# Fitting a nanobody to a ubiquitin-like domain

How can one binder satisfy a surface where greasy, polar and charged side chains lie close together? This site, on a ubiquitin-like domain-containing protein from Adineta steineri, mixes isoleucines, prolines and methionine with groups that need hydrogen-bond partners once they lose contact with water.

Target: MIKVWFQRNQNIPTKTSINPDADIDDLKQKIFDTTDVEQYQTMYNGIILKPSAKIPQDTTDDMPIVFTKIDIVPPSGKPKKFN

Starting nanobody: EVQLVESGGGVVQPGRSLRLSCAASGFTSDDGVDHWVRQAPGKGLEWIGNIYDPDNIYYNPSLKSLVTISRDDSTNTLYLQMNSLRAEDTAIYYCARVTFDPELGGLKVYWGKGTLVTVSS

This is the structural model for those sequences.
């Protein structure tokens, strides 16, 4: 088992334990209990991680895996930003 | 001058199929995640699905049997194939691309202007 720091949207980072062979999809299924889990985009260290990517093993509370639900609002002709 | 332009919408009879396209231009990288969403008249947005690469394509479970998402990287074009169309599939269909913006330190979402699909007998 490895310790993984993660953050949902703008919430405070938290940690969980997971199998070291797990991928991002496994992590999403562990921490989300909704049918909209695939609408969360995963970012780590400036890189968007696809669901089949290996979980980064060097996460900290200052450098967590960030999951952001993409709440795509009606278009205004300009990009919407997420933090 | 980043741009996403949807096309392929129109009036179609129930039970027919339709393929929508989303042409992307002006992006400096191909590492974005592409999404299809739709908005029926007077309703909120409904997420259809997304594509990271050919092995990472994900769908709204309620639509999974009716839609297929693909992307042609050589033409930078995203596709939505819709089958067995019903009146409730009448909506404006949008593509969106999610990228990382290093200046903002976060995700950035680019939108198309939408293409209208009307399913009517």
């Amino acid at each position: 088992m490895i310790k993984v720091w993660f953050q949902r949207n703008q919430n405070i980072p938290t940690k969980t334990s997971i199998n070291p062979d797990a991928d991002i999809d496994d992590l999403k299924q562990k921490i989300f209990d909704t049918t909209d889990v695939e609408q969360y985009q995963t970012m780590y260290n400036g890189i968007i991680l696809k669901p089949s990517a290996k979980i980064p093993q060097d996460t900290t509370d200052d450098m967590p895996i960030v999951f952001t639900k993409i709440d795509i609002v009606p278009p205004s002709g300009k990009p919407k930003k997420f933090n | 001058e980043v741009q996403l332009v949807e096309s392929g919408g129109g009036v179609v009879q129930p039970g027919r199929s339709l393929r929508l396209s989303c042409a992307a231009s002006g992006f400096t990288s191909d590492d974005g995640v592409d999404h299809w969403v739709r908005q029926a008249p007077g309703k909120g947005l409904e997420w259809i699905g997304n594509i990271y690469d050919p092995d990472n394509i994900y769908y709204n479970p309620s639509l999974k049997s009716l839609v297929t998402i693909s992307r042609d990287d050589s033409t930078n074009t995203l596709y939505l194939q819709m089958n067995s169309l019903r009146a409730e599939d009448t909506a404006i269909y949008y593509c969106a691309r999610v990228t990382f913006d290093p200046e903002l330190g976060g995700l950035k979402v680019y939108w198309g202007k939408g293409t209208l699909v009307t399913v009517s007998s």

All structures here, and all verdicts on whether binding rises, falls or holds, are computed rather than measured. Numbering is sequential along each chain, and residues belong to the binder unless marked as the target's. Each step makes replacements in the reference, the best design so far, and is compared with it.

## CDR2 and the neighbouring loops

Step 1. What does Y52I do in CDR2?

Prediction: Predicted affinity decreases sharply. Y52 hydrogen-bonds to target Q41 and rests against target K50 and P51, whereas the variant cannot be placed reliably. Isoleucine lacks both the ring and the hydroxyl, which probably suit this partly polar patch.

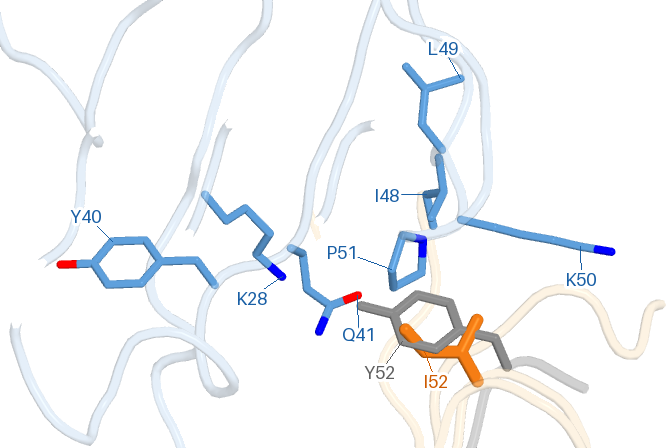
Y52I, with the old side chain gray, the new one orange and target residues, including Q41, K50 and P51, blue. The close-ups each come from a single predicted structure, whose polar contacts are dashed; the text follows the consensus of the predictions, so the two can differ.

Step 2. What follows from V33L+A96S+G106A, in CDR1 and CDR3?

Prediction: Predicted binding is reduced. V33 lies against target I48, while A96 and G106 graze target I72 and M43, respectively. No dependable complex emerges, so the cause stays unclear.

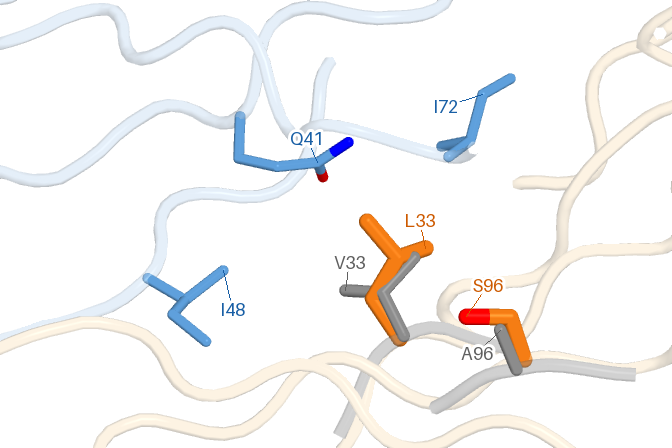
V33L+A96S near target Q41, I48 and I72.

Step 3. How does G32Y+L107D+V109I fare in the same loops?

Prediction: Predicted affinity falls steeply, and the binding geometry is uncertain. Of the three original residues, only L107 has steady contacts, with target M43, I48 and T68. A charge on that largely nonpolar surface is a plausible cause, though not isolated here.

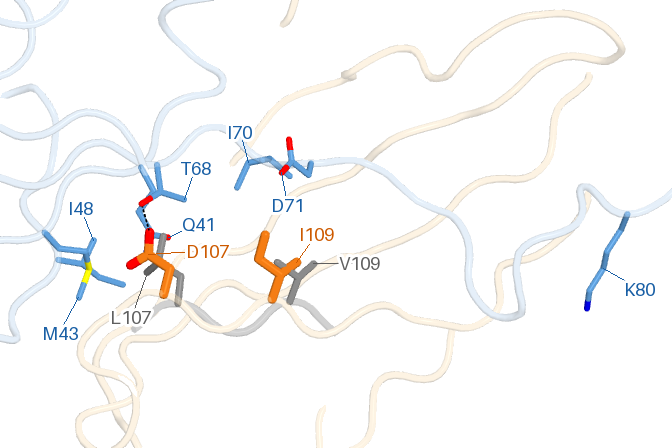
L107D+V109I near target M43, I48, T68 and D71.

Step 4. Does F100Y in CDR3 matter?

Prediction: Predicted binding is essentially unchanged, and F100 stays. Both rings cover target M43 and G46. Tyrosine also reaches target I48, without evident benefit.

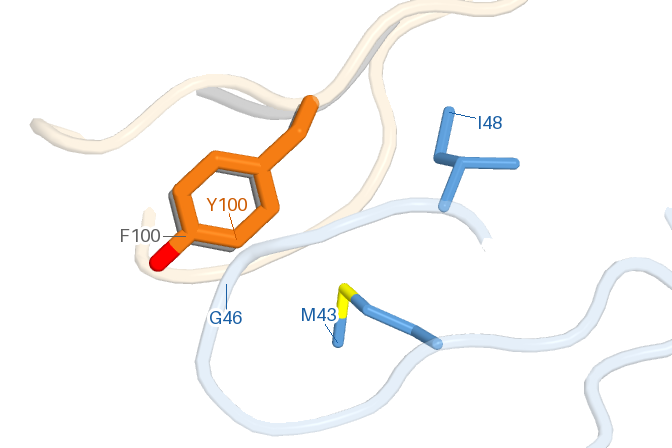
F100Y beside target M43, G46 and I48.

Step 5. What about V109T, further along CDR3?

Prediction: Predicted affinity increases, and V109T joins the reference. Valine has no lasting contact, while threonine brushes target D71. Binder H35 gains contact with target I70, and L107 loses target T68. A small polar residue may suit this edge, though so light a touch explains little.

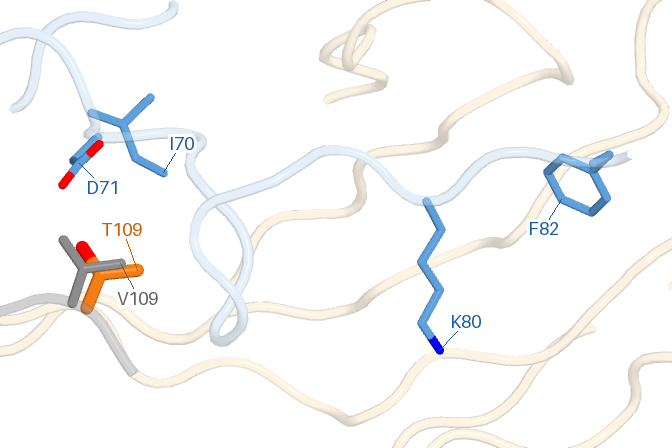
V109T near target I70 and D71.

## Around target I48 to S52

Step 6. What is the effect of V33E+N56F+T109F, spanning all three CDRs?

Prediction: Predicted binding is greatly reduced, with no trustworthy placement. In the reference, V33 meets target Q41, T109 skims target D71, and N56 hydrogen-bonds to the side chain and backbone of target S52. Phenylalanine cannot make those bonds, but any of the replacements could contribute.

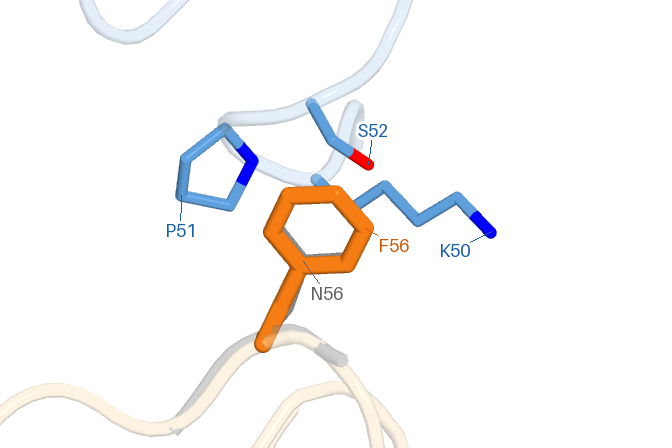
N56F laid onto the earlier design's pose, beside target K50, P51 and S52.

Step 7. How does D53Q+N56Y+G106W, in CDR2 and CDR3, compare?

Prediction: Predicted affinity decreases. Q53 gives up the salt bridge to target K50, and Y56 touches target P51 and S52 without asparagine's hydrogen bonds. W106 spreads over target Q10, M43 and V66, and Y58 gains a hydrogen bond to target D25. These additions apparently fail to repay the lost polar pairings.

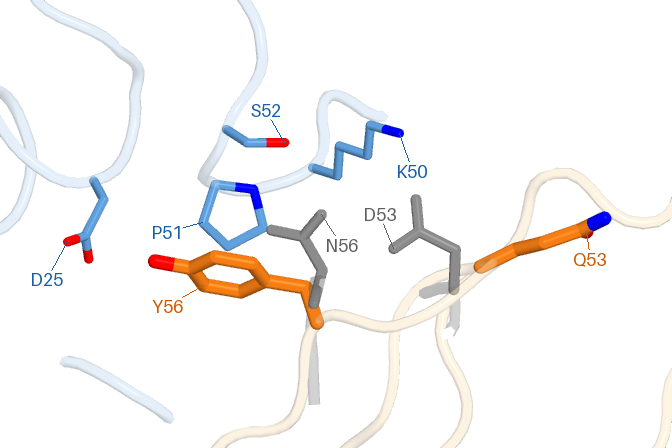
D53Q+N56Y near target D25, K50, P51 and S52.

Step 8. What does D31L+Y52E+N56Q do across CDR1 and CDR2?

Prediction: A large drop in predicted affinity follows, and no reliable complex forms. D31 only grazes target I48, but Y52 and N56 both sit against target K50 and P51. Removing the ring or lengthening the amide that bonds to target S52 could spoil this fit.

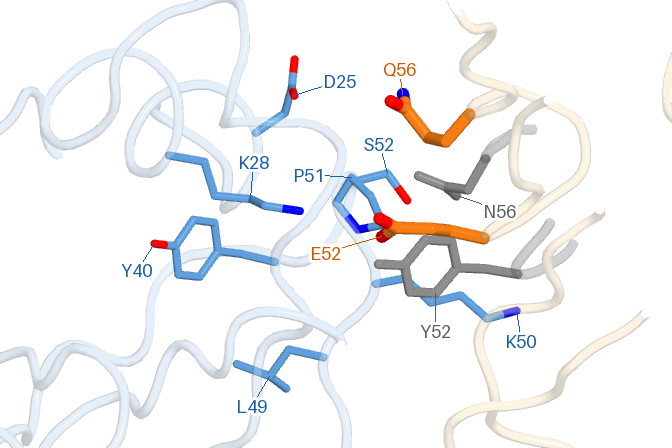
Y52E+N56Q near target K50, P51 and S52.

Step 9. And D31N alone, in CDR1?

Prediction: Predicted binding is improved, so D31N is carried forward. N31 settles against target I48 and hydrogen-bonds to its backbone, while T109 gains contact with target I70. The neutral amide can donate a hydrogen bond and probably sits more comfortably than a carboxylate beside isoleucine.

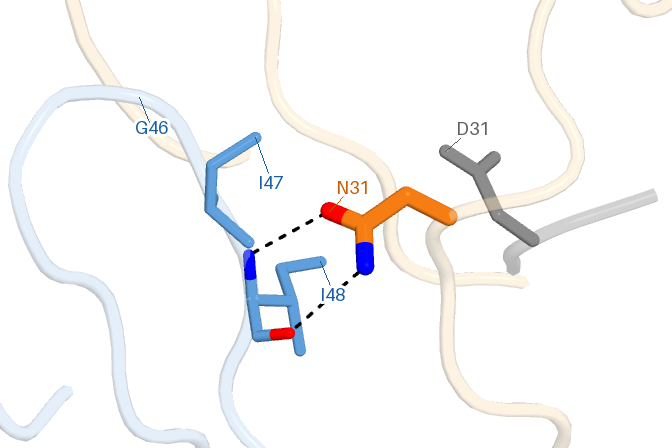
D31N beside target G46, I47 and I48.

## The patches at target E38 and M43

Step 10. What comes of Y58E in CDR2?

Prediction: Predicted affinity decreases. Like tyrosine, glutamate contacts target E38 and P51. It adds a salt bridge to target K28 but approaches the negative target D25. Elsewhere, N31 loses its hold on target I48, and Y52 replaces H35 in hydrogen-bonding to target Q41. Repulsion and rearrangement may outweigh the new bridge.

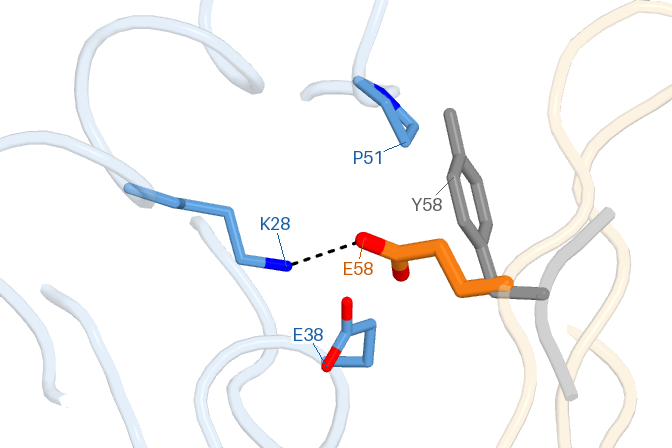
Y58E near target K28, E38 and P51.

Step 11. How does Y58S+L107P+K108S fare, in CDR2 and CDR3?

Prediction: Predicted affinity increases, and all three enter the reference. S58 leaves target P51 but hydrogen-bonds to target E38. P107 keeps target M43 and trades target I48 for T68, while Y52 picks up target I48. S108 loses lysine's hydrogen bond to the backbone of target N83. Serine's new bond or a stiffer CDR3 could help, but this step cannot separate them.

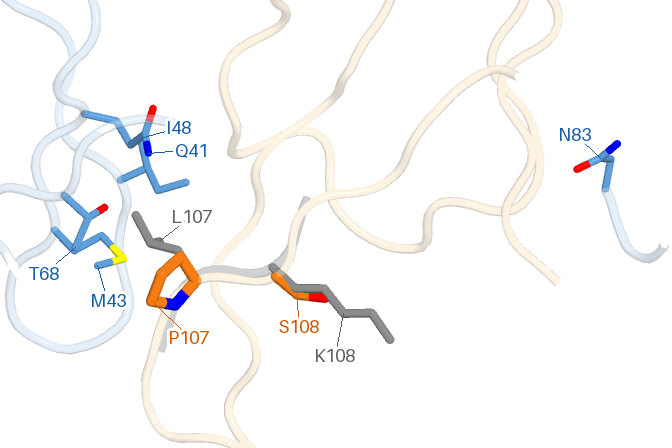
L107P+K108S near target M43, I48, T68 and N83.

Step 12. What does P107D do in CDR3?

Prediction: Predicted binding is strongly reduced. Aspartate still touches target M43 but loses target T68, and V33 parts from target Q41. Together with step 3, this suggests that position 107 needs a nonpolar residue, since a carboxylate is costly to bury against methionine.

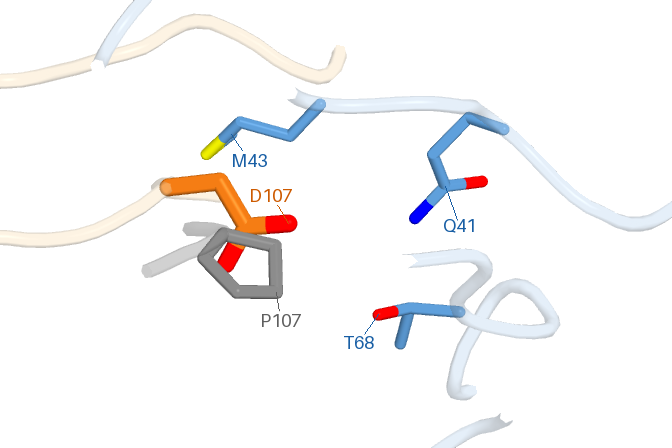
P107D near target Q41, M43 and T68.

Step 13. Does T99L in CDR3 matter?

Prediction: Predicted affinity stays about level, and T99 is retained. Either side chain only skims target I48, so the larger hydrocarbon finds nothing more to cover.

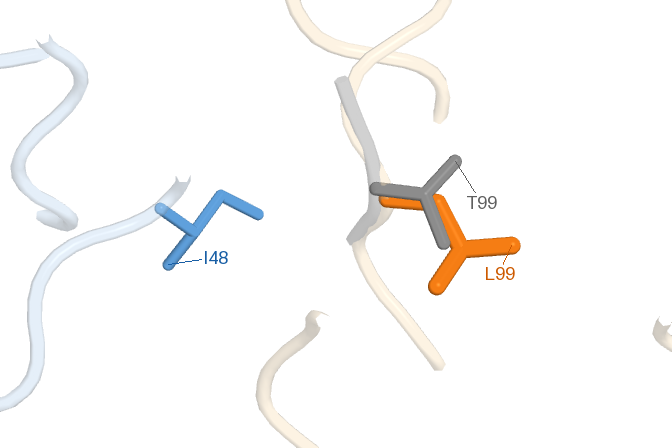
T99L beside target I48.

Step 14. What about T99V?

Prediction: Predicted binding is again about unchanged, as is the marginal contact with target I48, and the reference stands. Valine resembles threonine in shape, so the hydroxyl appears dispensable.

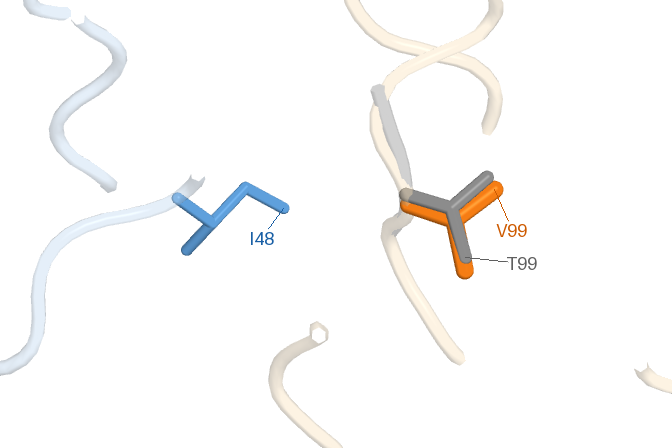
T99V beside target I48.

Step 15. What follows from S58Y, restoring the CDR2 tyrosine?

Prediction: Predicted affinity decreases greatly. The ring regains target P51, and L45 gains target V73, but the hydrogen bond to target E38 disappears. This reversal isolates serine's value in the present background. Given that glutamate also fares poorly, a short hydrogen-bond donor seems to fit best.

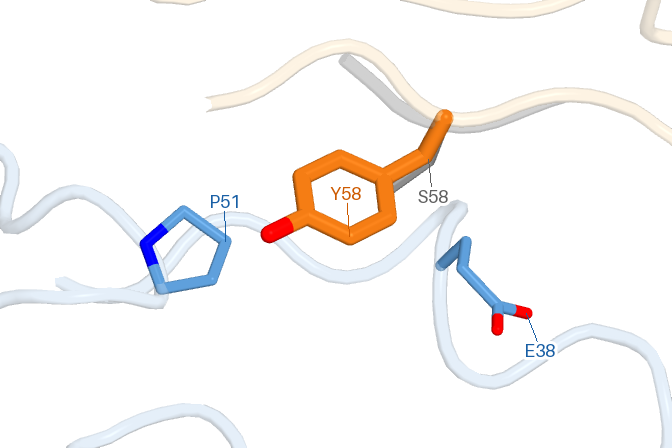
S58Y beside target E38 and P51.

## The shape of CDR3

Step 16. What is the effect of G106P?

Prediction: Predicted binding is reduced. Glycine's faint contact with target M43 vanishes, and neighbouring P107 loses target T68. The loop may need glycine's backbone freedom, which would also fit the mixed variants carrying alanine or tryptophan here.

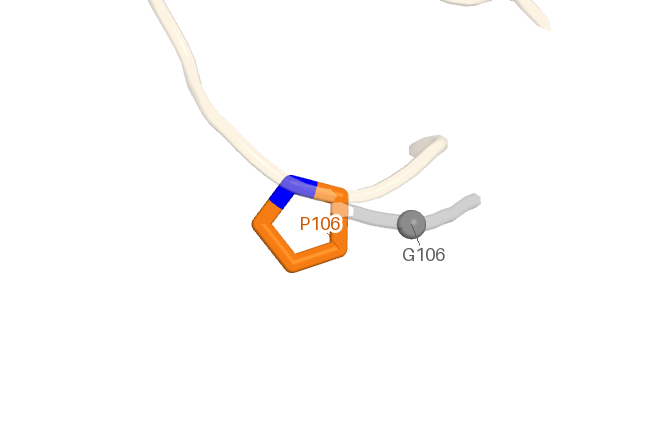
G106P, with no target residue close enough to be drawn.

Step 17. How does V98I compare?

Prediction: Predicted affinity decreases. Both residues contact target Q41 and I70, but with isoleucine the binder shifts. Framework W111 gains target P74, while V33 loses target Q41 and framework Y94 loses target P75. The extra carbon seems too much for this space.

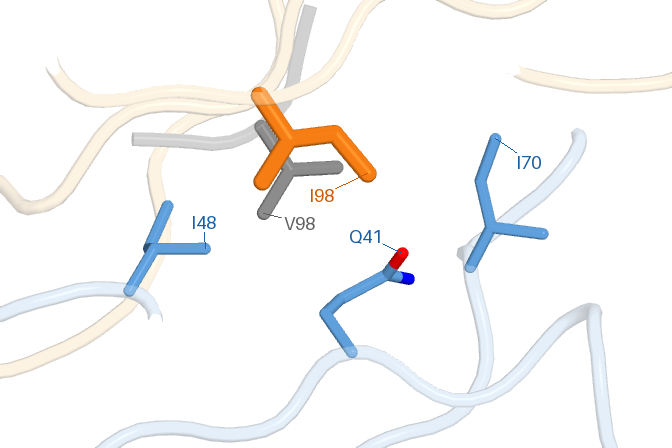
V98I near target Q41, I48 and I70.

## The whole interface

The best design is the reference from step 11, carrying D31N+Y58S+L107P+K108S+V109T. Its predicted binding is greatly improved over the start, and its interface is modelled with confidence.

Final nanobody: EVQLVESGGGVVQPGRSLRLSCAASGFTSDNGVDHWVRQAPGKGLEWIGNIYDPDNISYNPSLKSLVTISRDDSTNTLYLQMNSLRAEDTAIYYCARVTFDPELGGPSTYWGKGTLVTVSS

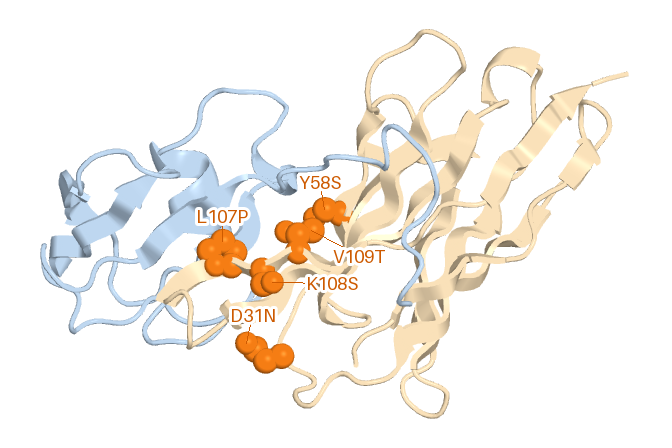
The final complex, with the target pale blue, the binder pale orange and side chains that differ from the start as orange spheres.

The predictions favor closely matched polar contacts in CDR2: acidic D53 for target K50, the short amide N56 for target S52, and small S58 for target E38, with aromatic Y52 covering target I48, K50 and P51. The evidence for D53 and N56 comes only from contacts and combined replacements. In CDR1, they favor neutral N31 at the backbone of target I48.

In CDR3, they favor compact V98, flexible G106, nonpolar P107 against target M43 and T68, and small polar T109. Positions 99 and 100 tolerate the modest changes tried. Framework L45 and W111 cover target I72, W47 meets target E38 and Q39, and Y94 meets target P75, though none of these is varied.

The predictions argue against negative charge at 58 or 107, extra bulk at 58 or 98, proline at 106, losing the ring at 52, and trading matched hydrogen bonds for larger side chains.